# Mutating a minibinder against a flowering-plant SCP domain protein

Target, an SCP domain-containing protein from Mesangiospermae: MESLAHLPPPNSNTLLACLVLAMLMSPALGSHHSLPERATAQIRWPKAPNEFLAAHNRARAAVHVGLLKWSQKLAKEASRLVSYQRDRRSCQFADLSSTKYGANQGGGGYNMSPRQAVNMWVKEGQFYNHAKNSCAPGHHCGVYTQVVWNTTSELGCAQARCVKGTTATSLTICFYFPPGNYQGESPY

Starting minibinder, 68 residues: MRRRRYEFYSPGGRRVDFDRDELDALRDRPDRVFAITQILDGDRRWLVLYFEDIRTGEVYYAAVEVDR

Predicted starting complex, target first:
């Protein structure tokens, strides 16, 4: 009954990423895998989700709001949409005409990393006045306020790489659930 | 196709109008950085856009109603 004890059959996704080698021969297979780390060349965990999430959560921690968690569902929706914009719309920004999520986009100019895209939004926070819930003249703080929107709990993002002539750029879309940026409401 | 009024919103902000033809001209410029968010106002929803021309530093704003 205890099917190999700690695991579903090898055809489980759990096995694929790192285990064929480390788990089989790990030190003390014993009962607990305690994580030794990567004695072998390993697949890296996806870097982009970590960068998106960390940049958001750094900004949220700075204003003492709860941290976001990554949503694969939102990330898949973002991935589908950035791929469509890349493949069928020349990497133009998306109109988002029927999404039920909050959303931020960033792009153009150069090939932004996930961290750079989020930081572009977060830097608008320097123009945000929390006491008045207002934005300095000549600026628009909504990309920042969605990042720190306290009732938002889930994040999912994706990027597409774009080329125009010899210029490499990117299109980034992040979805947020529950949505923030209700007009007249404060993010925190 | 048709000319639409654009209104610019922020969580504590104000409205502005922006010409659709100007928005379309901005949309096709690859030498520009953009940042875009969504604002919810009752049952209306707005896409609010910021563009910066990296050569000149000139900044443009637009808001487009996006709804069903």
């Amino acid at each position: 009954m205890e099917s190999l004890a700690h695991l579903p059959p090898p055809n489980s996704n759990t096995l694929l990423a790192c285990l064929v080698l480390a788990m089989l021969m790990s030190p003390a297979l014993g009962s607990h895998h305690s994580l030794p780390e990567r004695a072998t060349a390993q697949i890296r965990w996806p870097k982009a989700p970590n960068e998106f999430l960390a940049a958001h959560n750094r900004a949220r921690a700075a204003v003492h709001v709860g941290l976001l968690k990554w949503s694969q569902k939102l990330a898949k929706e973002a991935s589908r949409l950035v791929s469509y914009q890349r493949d069928r719309r020349s990497c133009q920004f998306a109109d988002l005409s029927s999404t039920k999520y909050g959303a931020n986009q960033g792009g153009g100019g150069y090939n932004m990393s996930p961290r750079q895209a989020v930081n572009m939004w977060v830097k608008e926070g320097q123009f945000y006045n929390h006491a008045k819930n207002s934005c300095a003249p000549g600026h628009h703080c909504g990309v920042y306020t969605q990042v720190v929107w306290n009732t938002t709990s889930e994040l999912g993002c994706a990027q597409a790489r774009c080329v125009k002539g010899t210029t490499a750029t990117s299109l980034t879309i992040c979805f947020y659930f529950p949505p923030g940026n209700y007009q007249g409401e404060s993010p925190y | 196709m048709r000319r639409r009024r654009y209104e610019f919103y922020s969580p504590g902000g104000r409205r502005v109008d922006f010409d659709r033809d100007e928005l379309d001209a901005l949309r096709d410029r690859p030498d520009r950085v953009f940042a875009i968010t969504q604002i919810l106002d009752g049952d209306r929803r707005w896409l609010v856009l910021y563009f910066e021309d990296i050569r000149t530093g000139e900044v443009y704003y637009a808001a487009v109603e996006v709804d069903r």

The binder's third strand pairs with the target strand around Q105 and G107, then runs past target N181 and Q183. Its helix and fourth strand face the target loop bearing F93, and its fifth strand reaches target H140. Below, residues numbered up to 68 are the binder's, and those from 90 upward are the target's.

All structures are predictions, and each outcome comes from scoring a modelled interface rather than from measurement. Every mutant is compared with the template, the best design so far.

## The paired strand and its neighbours

P11A/F34E/Y61F ranks far worse. The mutant has no reliable pose, so its contacts are unknown. In the template, F34 lies against target F93, L171 and the glycines G106 to G108. Glutamate would put a charge on that nonpolar patch, a plausible cause, although Y61F also removes a hydroxyl near target G138.

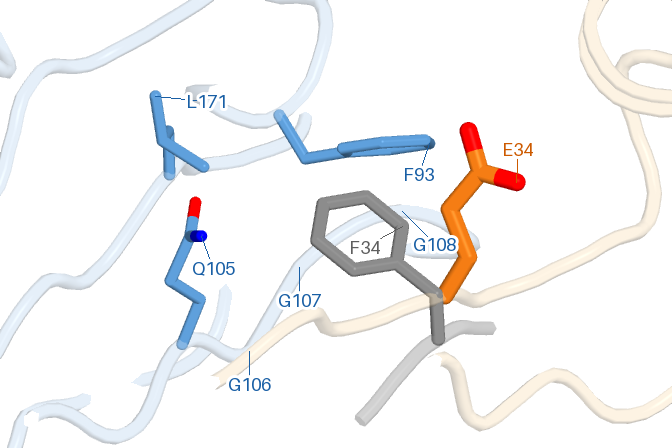
F34E laid onto the template's pose near target F93, G107 and L171, with the old side chain gray, the new one orange and target residues blue. Dashes in these pictures mark polar contacts in a single prediction; a bond that most other predictions lack is treated as absent in the text.

I36K/R45N/I54N is far inferior by the score, and also fails to dock confidently. Template I36 touches target F93 and Q105, R45 hydrogen-bonds to the backbone of L96, S97 and T99, and I54 meets G109. Charging the first site or shortening the second could each be costly.

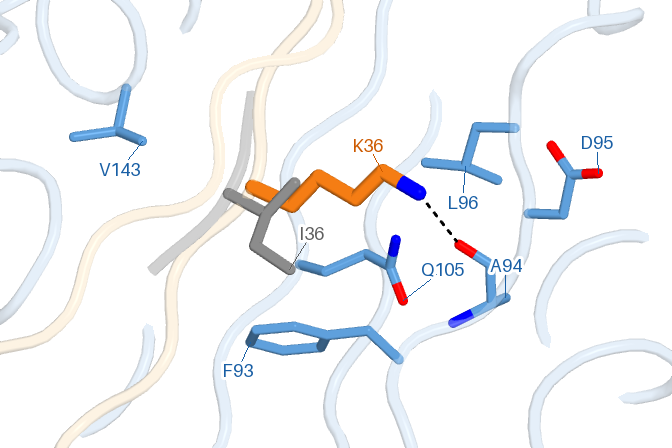
I36K near target F93, L96 and Q105.

R27V/L40W/Y61H is predicted to be harmless, with no gain. V27 gives up arginine's hydrogen bond to the target F93 backbone, but L23 reaches F93 as the pose shifts. W40 keeps leucine's contacts with P179 and Y182, and H61 still bonds to G138. The template stays.

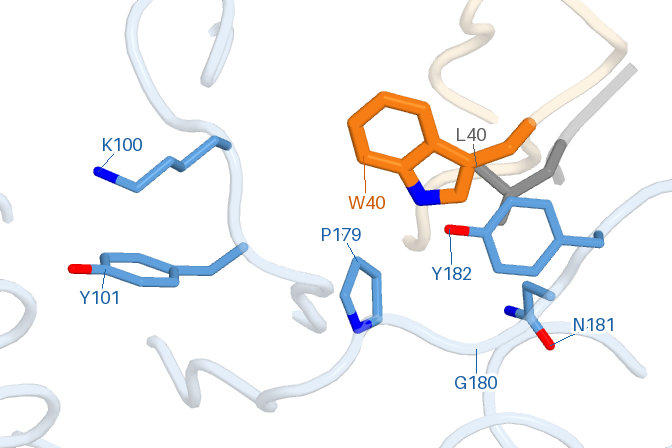
L40W near target P179 and Y182, with the old binder laid onto the new pose.

I39V/L40R/D41E ranks about level. V39 only grazes target N181 and Q183, while E41 still meets Q183. R40 preserves the packing on P179 and Y182, presumably through its aliphatic stem, and bonds to the Y101 backbone as Q38 loses its own bond there.

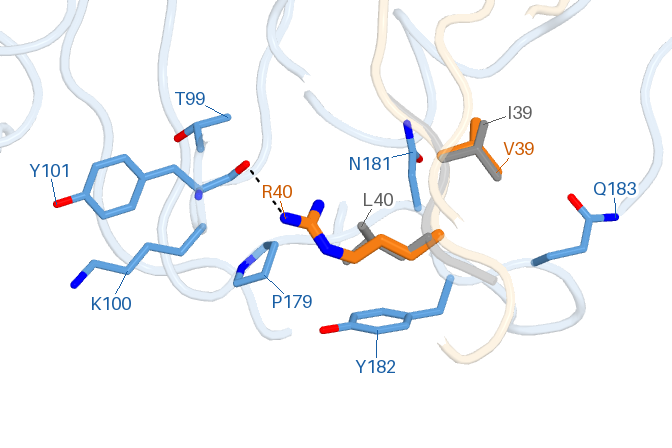
L40R and I39V near target Y101, N181 and Y182.

## The F93 loop and the strand's two faces

R14F/R27K/L49Q is expected to be a weaker binder. Position 14 stays off the target, and K27 loses the bond to the F93 backbone, a loss tolerated with valine. That makes Q49 the likelier problem: it still touches F93, but offers a polar amide to an aromatic ring.

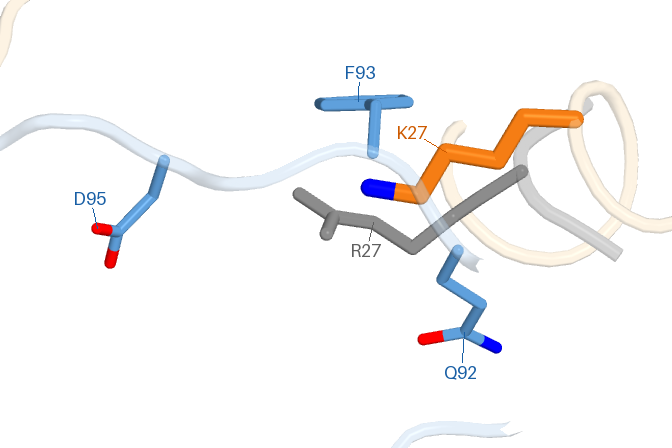
R27K near target Q92, F93 and D95.

Predicted affinity is lower for F34Y/A35L/L47Y. Y34 retains phenylalanine's contacts, L35 extends beyond target M120 to W121 and V143, and Y47 bonds to the L96 and S97 backbone while R45 lets go of L96. These contacts don't explain the drop, though the added bulk may fit poorly.

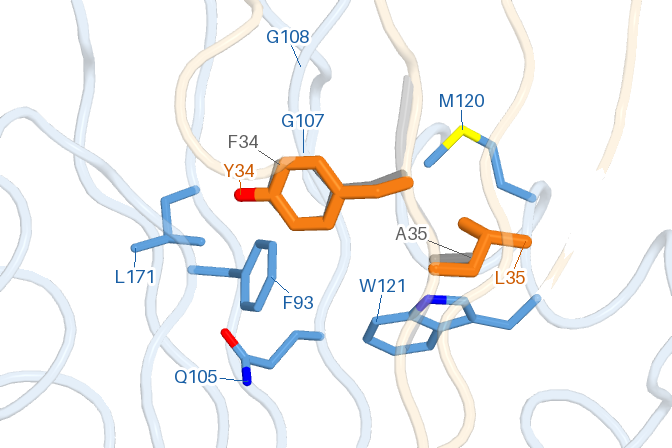
F34Y and A35L near target F93, L171, M120 and W121.

A35I/L40A/R45A ranks much worse. A45 loses all of arginine's bonds to the target loop, and A40 no longer reaches P179. I35 picks up W121, E124 and V143, and the pose shifts. The extra packing apparently cannot repay the two truncations, and might itself crowd the strand.

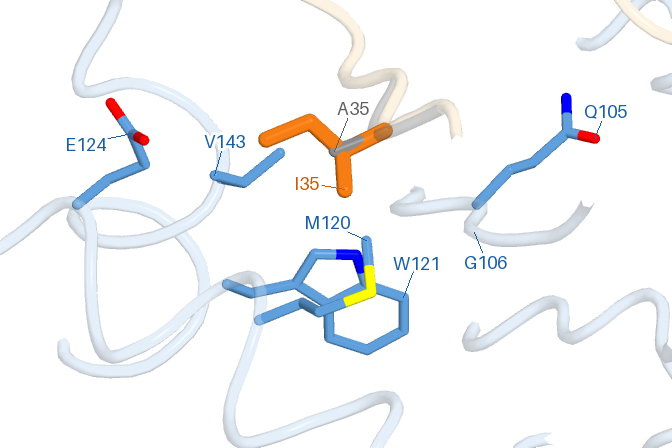
A35I near target M120, W121, E124 and V143.

F34L/T37E/Y61F is predicted to be very harmful, and no dependable complex emerges. Template T37 hydrogen-bonds to target N104, N181 and the A103 backbone while resting against G142 and V143. Glutamate is probably too long and too charged for that niche, but the lost ring at 34 and hydroxyl at 61 may contribute.

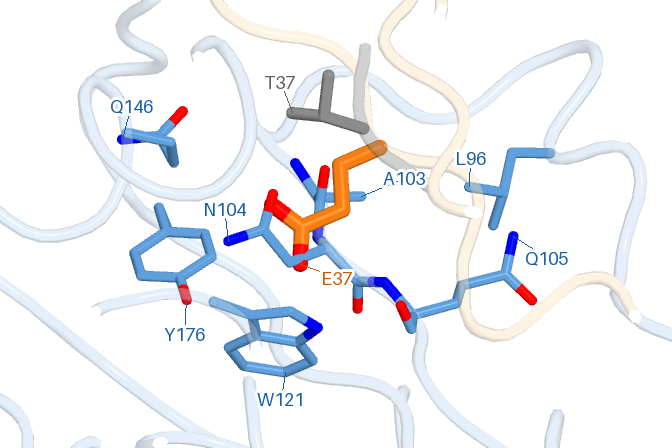
T37E laid onto the template's pose near target A103, N104 and Q105.

## The strand ends and the E124 helix

L40G/D41Y/F51Y is inferior by the score. G40 keeps its backbone bonds to target N181 and Q183 but has no side chain to cover P179 and Y182. Y41 still meets Q183, and Y51 largely withdraws from F93. Lost nonpolar packing is a reasonable explanation.

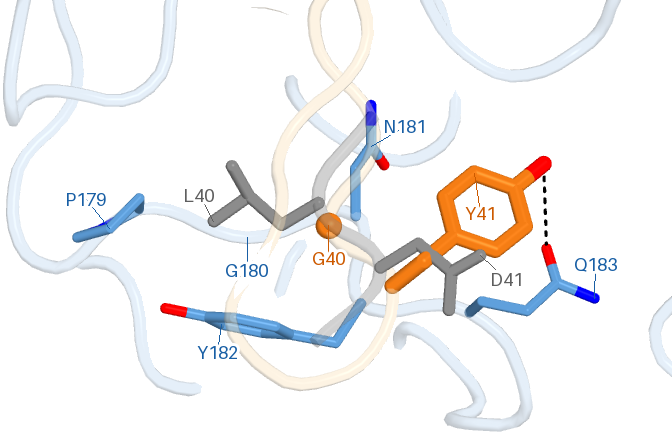
L40G and D41Y near target P179, Y182 and Q183.

R3D/R27V/V33K leaves the ranking essentially unchanged. Position 3 is off the interface and V27 still touches target F93. K33 abandons valine's contacts with Y110, M112 and M120 as the pose shifts, suggesting that this patch is dispensable or that a new contact between L23 and F93 compensates.

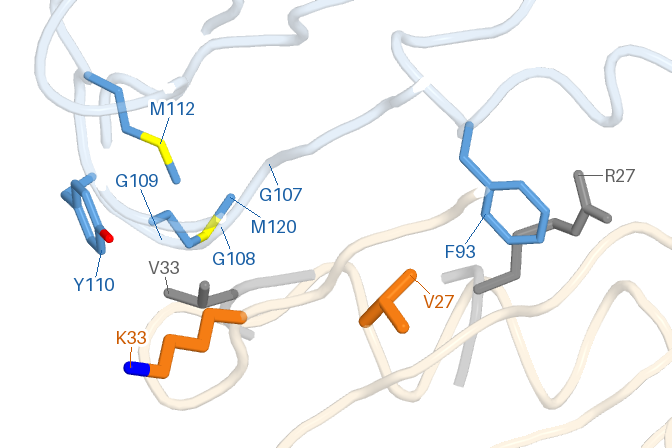
V33K and R27V near target F93, Y110, M112 and M120.

D28A/E52L/V59R ranks better and becomes the template. V59 had no steady target contact, whereas R59 forms a salt bridge with E124 and lies against F127, despite the like charge of nearby K123. A28 loses the hydrogen bond to Q92, L52 stays off the target, and P11 now reaches G138 and H139. The salt bridge is the most obvious gain, though no mutant isolates it.

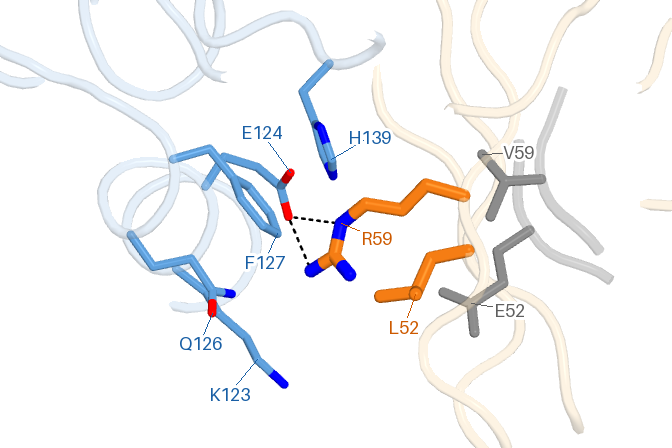
V59R and E52L near target K123, E124 and F127.

V33T/T37M/R59I is expected to be a far weaker binder, with no trustworthy pose. Methionine cannot reproduce the side-chain hydrogen bonds of T37, and isoleucine cannot form a salt bridge with target E124. Since earlier designs docked without R59 or V33, position 37 is the main suspect.

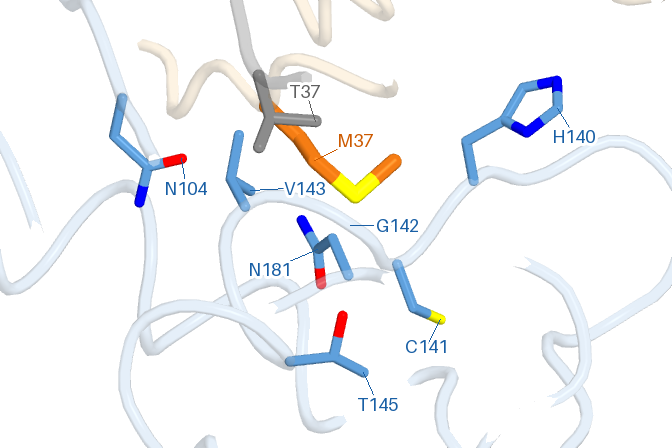
T37M laid onto the template's pose near target N104, G142, V143 and N181.

For T37D/I39N/L40F, predicted affinity is much lower. D37 stays against target G142 and V143 and bonds to the V143 backbone, but the links to A103, N104 and N181 disappear. N39 scarcely reaches N181, while F40 keeps leucine's contacts. All three replacements of T37 thus occur in severely penalized mutants, suggesting that its small size and hydroxyl both matter.

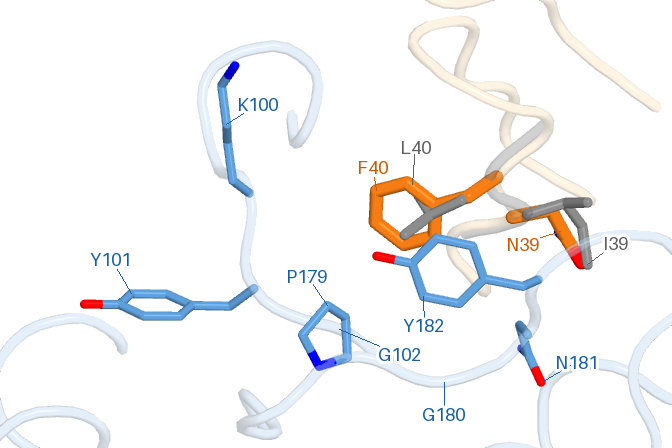
L40F and I39N near target Y101, P179, N181 and Y182.

## The binder's helix and the flanking loops

R27V/D53N/I54L is superior by the score and is carried forward. In this template's pose, R27 bonds to the backbone of target S90 and C91. Valine drops those bonds but keeps the backbone link to G109, and R20 gains contact with Q92. N53 is off the target and L54 only brushes Y110. The contacts offer no clear explanation, and both earlier mutants containing R27V were neutral.

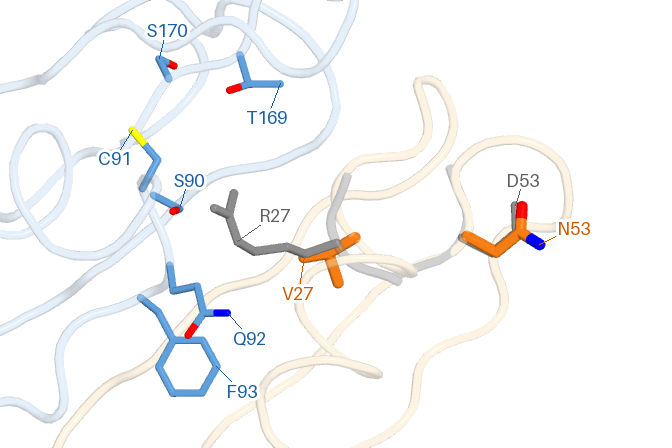
R27V and D53N near target S90, C91, Q92 and F93.

P11A/F18L/D67P makes no appreciable difference to the ranking. A11 keeps target G138 but loses H139, L18 stays away from the target, and P67 gives up a marginal contact with S97. These peripheral contacts seem to count for little.

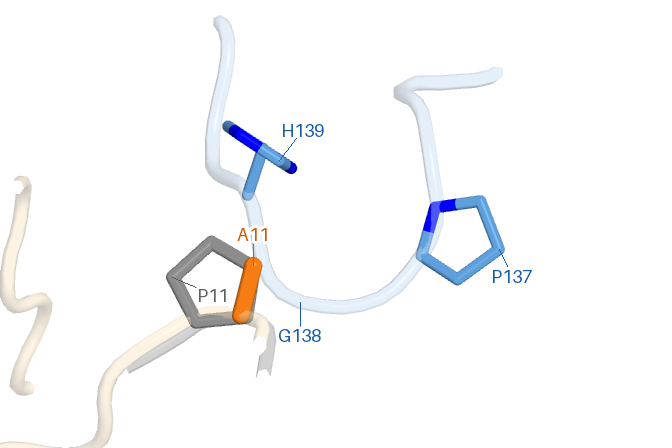
P11A near target P137, G138 and H139.

P11A/D31N/Q38I is predicted to be harmful. P11A was just tolerated and position 31 has no steady target contact, which points toward Q38I. Isoleucine packs against target A103 and keeps the backbone bond to N181, but cannot replace glutamine's bond to the Y101 backbone. That bond was lost harmlessly in the L40R mutant, although there arginine supplied another. The pose also shifts, breaking the salt bridge between D24 and target K164 and the bond between D21 and Q92.

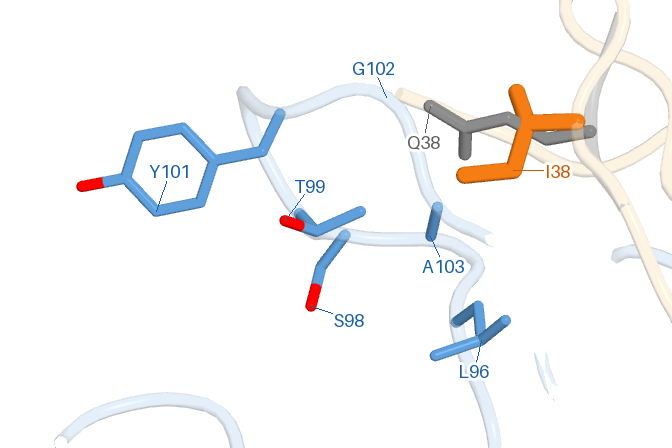
Q38I near target L96, Y101 and A103.

## What the target wants

The best design carries R27V/D28A/E52L/D53N/I54L/V59R. It ranks far better than the start, and its predicted interface is confident.

Final sequence: MRRRRYEFYSPGGRRVDFDRDELDALVARPDRVFAITQILDGDRRWLVLYFLNLRTGERYYAAVEVDR

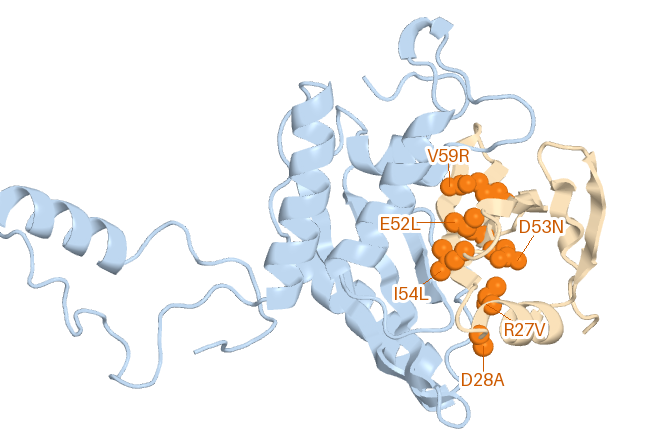
The whole final complex, with the target pale blue, the binder pale orange and side chains that differ from the start as orange spheres.

Every mutant combines substitutions, so preferences at single positions are inferences. The predictions favor a strand whose backbone pairs with target Q105, G107, N181 and Q183. Along it, they favor phenylalanine at 34 against F93 and L171, a small residue at 35, threonine at 37 for N104 and N181, and a hydrogen-bond donor at 38 for Y101. Position 40 accepts varied side chains large enough to cover P179 and Y182.

Around that strand, the predictions favor nonpolar residues at 36, 49 and 51 facing target F93, arginine at 45 reaching the L96 and S97 backbone, and arginine at 59 beside E124 and F127. Position 61 seems best served by a polar aromatic residue near G138 and H140. They disfavor charge at 34 or 36, any tested replacement of T37, extra bulk at 35, and truncation of 40 or 45.